# Fitting a minibinder to Cse2/CasB

How can a small helical protein cover an exposed hydrophobic patch while satisfying the amides and charged side chains around it? That is the problem at this largely helical, arginine-rich site on Cse2/CasB, a type I-E CRISPR-associated protein from Beijerinckiaceae. All structures and binding effects here are computed, and however believable, none has been measured.

Target sequence: MTQLDAPEQTASPEEERGIGFALVNEVRGLLNAERRGDLAELRRLDPDQPQAPAFFRILARVAPEAGVESMRRYAHYLRILALNPDALSNDRLGAVMAAAGLSESRVQRMLTARGESLHDQLRLIARRLANAGNVPWSGFRDLLLTTDEDKVERKRMMIARDYWRALDRQQSQS

Starting binder, 69 residues: SDEFFIKQYEKLAKSNKPLTEEEVENLIDFFKYLLKRKSAEEVLKILENVFEGSKQKEIQDRIAKEVLS

Co-folded model of the target and the binder:
Amino acid sequence: MTQLDAPEQTASPEEERGIGFALVNEVRGLLNAERRGDLAELRRLDPDQPQAPAFFRILARVAPEAGVESMRRYAHYLRILALNPDALSNDRLGAVMAAAGLSESRVQRMLTARGESLHDQLRLIARRLANAGNVPWSGFRDLLLTTDEDKVERKRMMIARDYWRALDRQQSQS
Amino acid sequence: SDEFFIKQYEKLAKSNKPLTEEEVENLIDFFKYLLKRKSAEEVLKILENVFEGSKQKEIQDRIAKEVLS
């Protein structure tokens, strides 16, 4: 990703992560309030045309000044969070993927994917993890909301290390 | 709500496993997020409660320093 000179430099990495916490809080709030219709709207978001009132109500509270590219990133994240909000966890994405039995080739495709391919891969993996009952919110936040290219690459490396380390432990203990 | 995260980070900080650098970064970011919404006194009290009984007090001090800097 090439950082543009002006607009996205107003959001620090900690501001991006703060929005991530707020988005998780919003989705869990909908779960706790039993707003199943709103959660279904979020699951079905098209981030290129997010015509969902639940999405815009969340944005009004969390990021009222968000530009279009930020809104797209938030939509991608929200539709993952809404898959199984009760299963959201603070676990490490790499370790969770290994525990869920995702193959090395599947994880490699995710880690090398960029742009729309990344969004597609993340949604596929998130569905698998939601079905397995453990969706590690911070790993998805890191891959979807981080705009600093060097920082996101470091996040990919740490996820990879966690996955292959966990996979190695599984196979050694067979 | 913030309680979801506080409970999760409490479990993490009070466990027998040393916090990883990534976990410490997430904690710093979480407490900076709290500081935008709560007073410094409230945030430090929450941080103290999260690490109460923990053997990793130097990490608590590091987090407090980074959050208030």

The binder meets the target through helix 1, helix 2 and the loop between them. Each mutant is built on, and compared with, the current lead, the best design so far.

## 1. K36Q

K36Q is predicted to be tolerated. In helix 2, binder K36 only grazes target E15, and glutamine finds no lasting partner. Binder K32 also stops resting against target E14, so this edge appears to contribute little. The starting design remains the current lead.

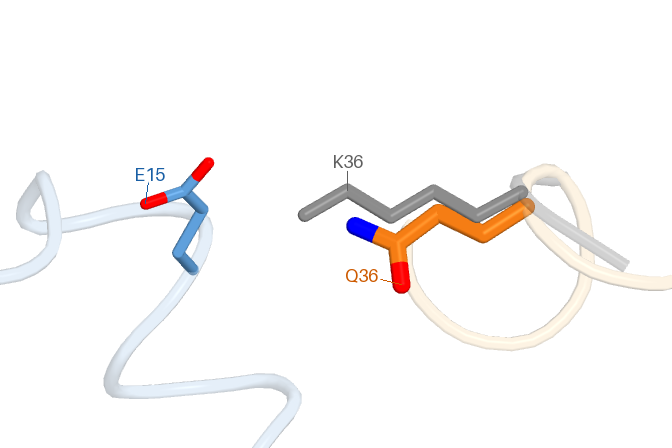
K36Q near target E15, with the old side chain gray, the new one orange and target residues blue. These views use one predicted model apiece and draw its polar contacts as dashes; the text follows the consensus of the predictions, so the two can differ.

## 2. F5H + D29S

F5H + D29S is computed to be highly unfavorable and is dropped. Binder F5, in helix 1, lies against target F21, V24, N25 and W137, while D29, in helix 2, touches target F21 and forms a salt bridge with R17. The mutant cannot be placed reliably, so contacts cannot show which mutation matters.

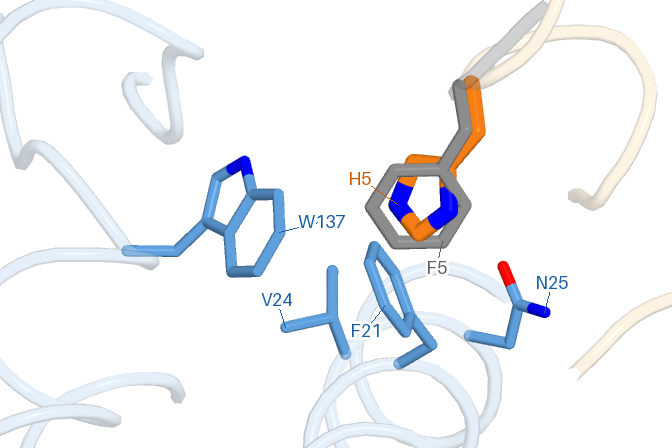
F5H, overlaid on the earlier pose, with target F21, V24, N25 and W137.

## 3. Q8M + E22R

By the score, Q8M + E22R is far inferior and is discarded. Binder Q8, in helix 1, touches target N90, and E22, in helix 2, touches target M158. No dependable binding mode emerges. Reversing a charge near target R92, K155 and R161 could cause repulsion, but methionine may share the blame.

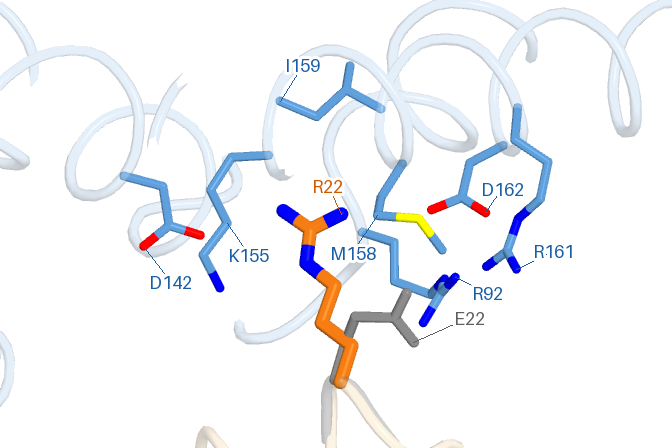
E22R, overlaid on the earlier pose, with target residues including R92, K155, M158 and R161.

## 4. Y33Q

Y33Q is predicted to be severely damaging and is not kept. Binder Y33, in helix 2, covers target G18, F21 and A22 and hydrogen-bonds to N25. With glutamine, the binder's position becomes uncertain. A flexible amide probably cannot replace a broad ring lying over such small residues.

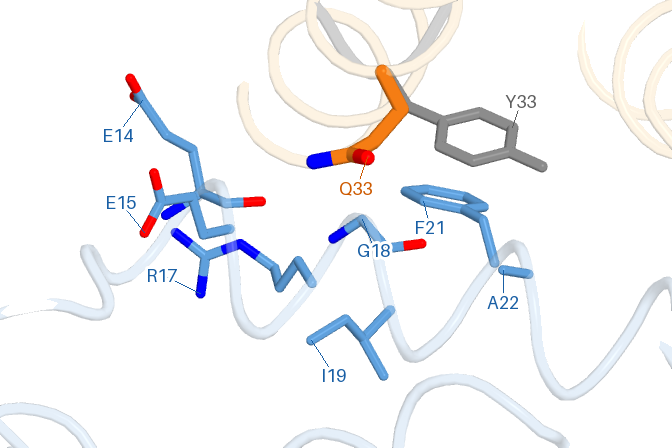
Y33Q, overlaid on the earlier pose, with target residues including G18, F21 and A22.

## 5. T20E

T20E is computed to be highly favorable and becomes the current lead. In the binder's loop, T20 hydrogen-bonds to target R92, whereas glutamate forms salt bridges with target R161 and R165. Its added reach and negative charge plausibly suit this arginine cluster. Binder E22 also settles against target R92, while binder K32 loses its nonpolar contact with target E14.

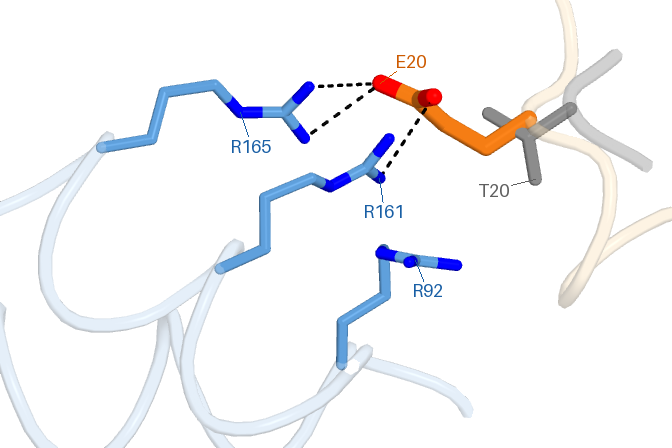
T20E with target R92, R161 and R165.

## 6. N26G

N26G is far inferior by the score and is set aside. Binder N26, in helix 2, hydrogen-bonds to target R141, while glycine holds no persistent contact. The binder shifts, and its Y33 leaves target A22. The lost bond may be responsible, as may glycine's tendency to loosen helices.

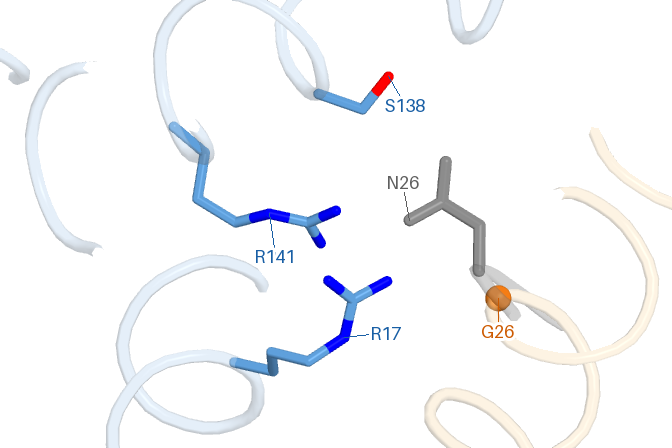
N26G with target R17, S138 and R141.

## 7. F4D + N26G

F4D + N26G is predicted to be damaging, leaving the current lead unchanged. Binder F4, in helix 1, nestles against target V24, R28 and L88, but aspartate only brushes R28. G26 gives up target R141 and merely skims F21. The binder loses its Q8 bond to the target N90 backbone and its Y33 contact with target A22.

The penalty is smaller than for N26G alone. New links, from the binder's S1 backbone to target N25 and from binder E23 to target R92, may compensate.

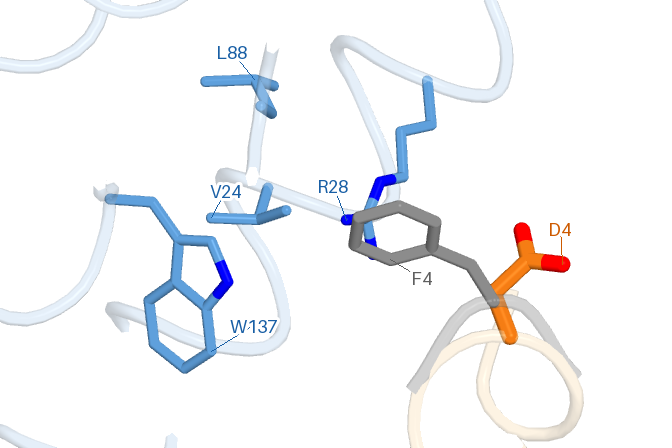
F4D with target V24, R28, L88 and W137.

## 8. Q8F

The score finds Q8F about level with the current lead, which stays. Binder Q8 hydrogen-bonds with target N90, while phenylalanine simply leans on it. Binder F4 gains contact with target S89 and N90, and binder E23 pairs with target R92, but binder F5 and E22 lose target N25 and R92 respectively. The exchanges seem to cancel.

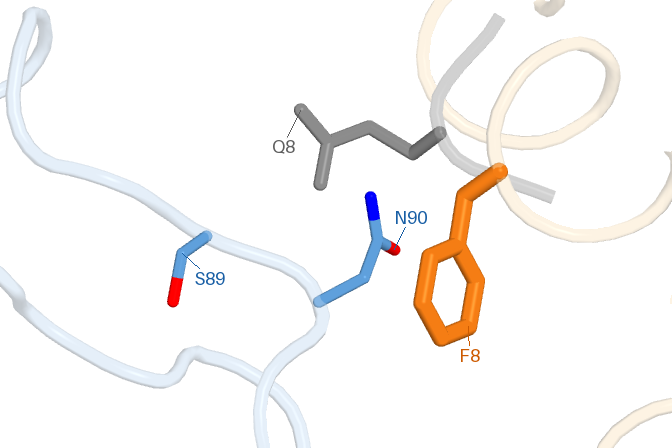
Q8F with target S89 and N90.

## 9. F5M + E22A

F5M + E22A is computed to be very unfavorable and is rejected. Methionine removes the binder's ring from the patch around target F21 and W137. Alanine removes a glutamate that touches target R92 and M158 and pairs with K155, albeit near the like-charged D142. No trustworthy complex results, and the two effects cannot be separated.

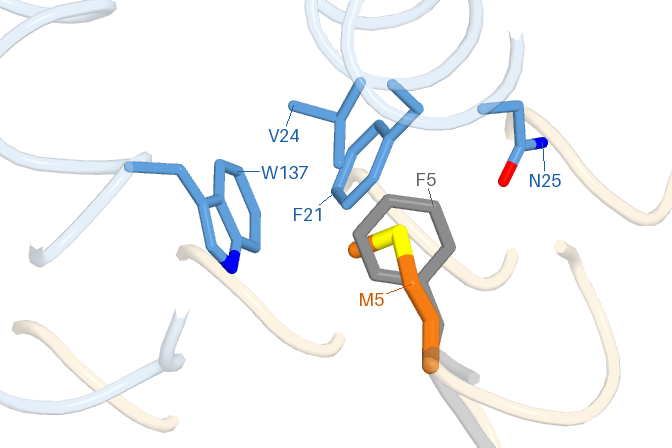
F5M, overlaid on the earlier pose, with target F21, V24, N25 and W137.

## 10. Y33L

Y33L is predicted to be strongly damaging and goes no further. Leucine keeps the binder's contacts with target G18 and F21 but loses those with A22 and N25. Binder D2 also loses its hydrogen bond to target N25. As with glutamine, the likely shortfall is tyrosine's combination of a flat ring and a far-reaching hydroxyl.

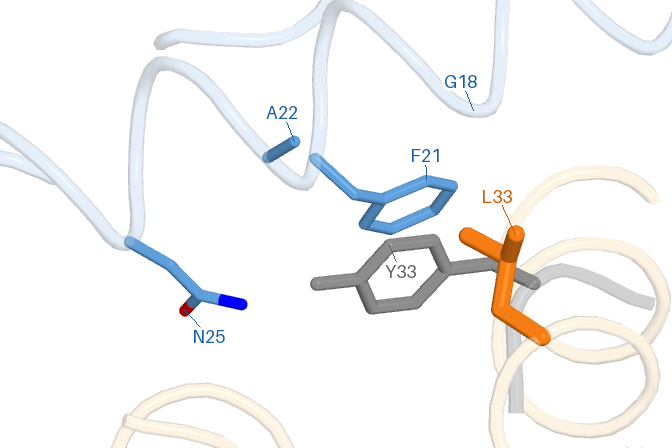
Y33L with target G18, F21, A22 and N25.

## 11. Y9F

Y9F is superior by the score and takes over as the current lead. In helix 1, binder Y9 makes only glancing contact with target F21, N90 and W137, whereas phenylalanine sits snugly against F21 and N90. Removing a hydroxyl with no evident target partner probably lets the ring settle closer.

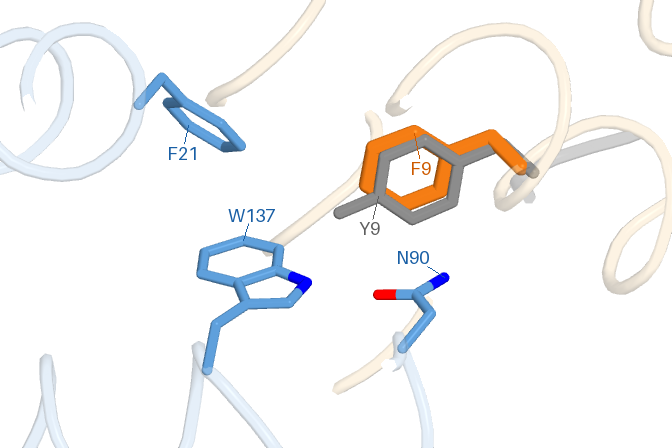
Y9F with target F21, N90 and W137.

## 12. N26Q + Y33A

N26Q + Y33A is computed to be markedly unfavorable and is not retained. The longer amide at binder position 26 bonds to target S138 instead of R141, and alanine at 33 scarcely reaches target G18 and F21. Both binder D2 and position 33 lose their bonds to target N25.

Binder E25 and D29 gain salt bridges with target R17 and R141 respectively, but binder E20 nears the like-charged target D162. The result fits the earlier losses at both positions without isolating either.

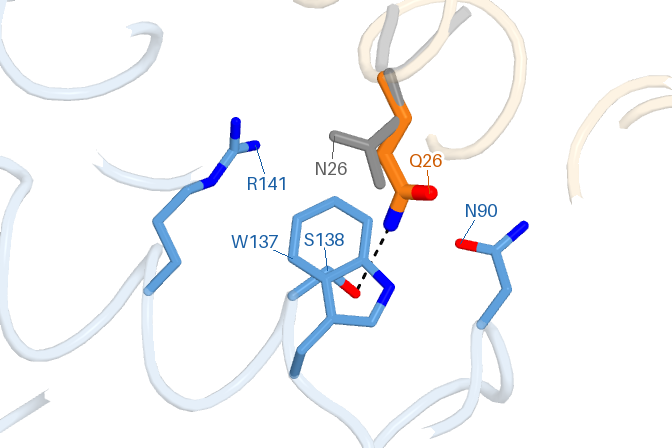
N26Q with target N90, W137, S138 and R141.

## 13. D2L + Q8T

For D2L + Q8T, the prediction is severely damaging, and the current lead stands. In helix 1, binder D2 hydrogen-bonds to target N25, and Q8 to the target N90 backbone. Leucine's side chain cannot hydrogen-bond, and threonine is shorter and less suited to helices. Either could matter, but the modelled placement is too uncertain to tell.

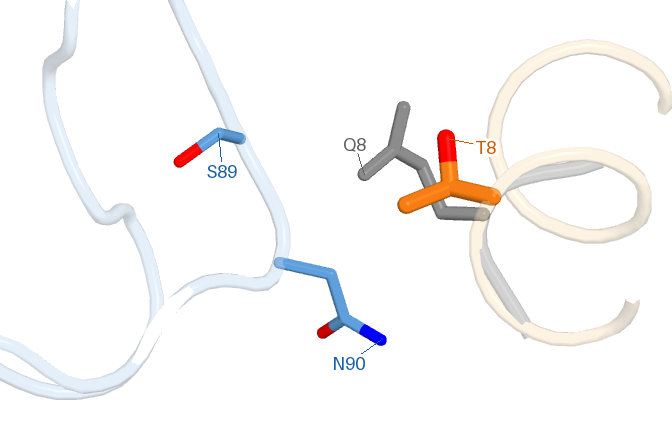
Q8T, overlaid on the earlier pose, with target S89 and N90.

## 14. E20W + E25Y

E20W + E25Y is predicted to be tolerated, without displacing the current lead. Tryptophan at binder position 20 trades salt bridges for broad contact with target R92, R161 and R165, as aromatic rings often do with arginines. In helix 2, Y25 gives up the binder's salt bridges with target R154 and K155 and finds no stable replacement. A new bridge from binder E22 to target R161 may offset this.

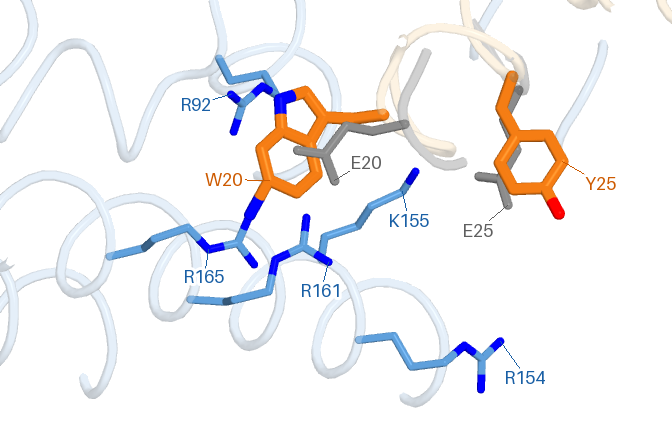
E20W + E25Y with target R92, R154, K155, R161 and R165.

## 15. F5H + D29S

F5H + D29S is now computed to be favorable and becomes the current lead. Binder H5 keeps a ring against target F21, V24 and W137 and adds hydrogen bonds to N25 and the F21 backbone. Binder S29 replaces the salt bridge to target R17 with a hydrogen bond, still touching R17 and F21. The binder's Q8 backbone also gains a bond to target N90.

Neither mutation can be credited alone. The same pair fared very badly before T20E and Y9F, which perhaps hold the binder steady enough for these directional bonds to form.

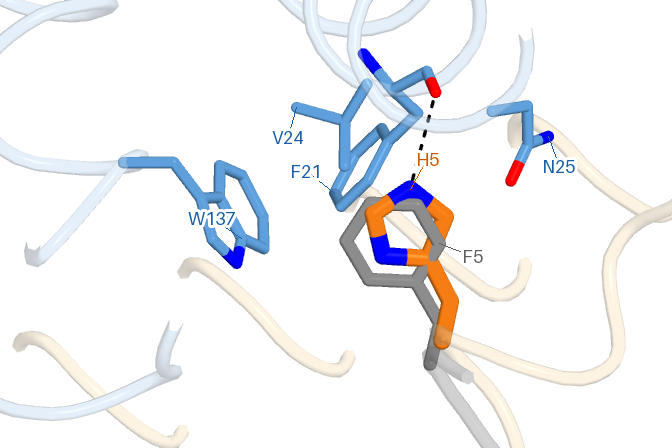
F5H with target F21, V24, N25 and W137.

## The resulting design

The best design carries F5H, Y9F, T20E and D29S. It is far superior to the start by the score, with a confidently predicted interface.

Final sequence: SDEFHIKQFEKLAKSNKPLEEEEVENLISFFKYLLKRKSAEEVLKILENVFEGSKQKEIQDRIAKEVLS

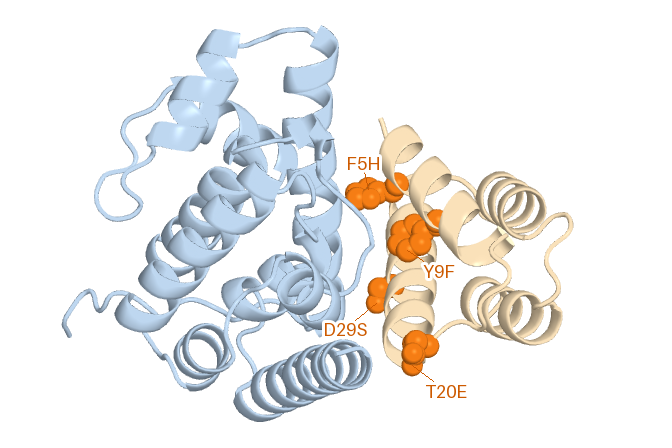
The whole final complex, with the target pale blue, the binder pale orange and side chains that differ from the start as orange spheres.

## What the predictions favor

The predictions favor surrounding target F21 with rings from binder positions 5, 9, 30 and 33, with binder F4 covering target V24 and L88. Position 33 prefers tyrosine, whose hydroxyl reaches target N25, while position 9 prefers phenylalanine. Histidine at 5 with serine at 29 is favored only in the design already carrying E20 and F9.

At the target's basic rim, binder position 20 favors a side chain that reaches R161 and R165. Glutamate gives a large predicted gain, and tryptophan is tolerated alongside Y25. Binder N26 is best kept for target R141. Binder D2 and E22 are also prudent to keep, although neither was changed alone. Positions 8 and 36 allow some freedom.

The predictions argue against glycine at binder position 26, nonaromatic replacements at 33, and assuming that mutations behave alike in every background.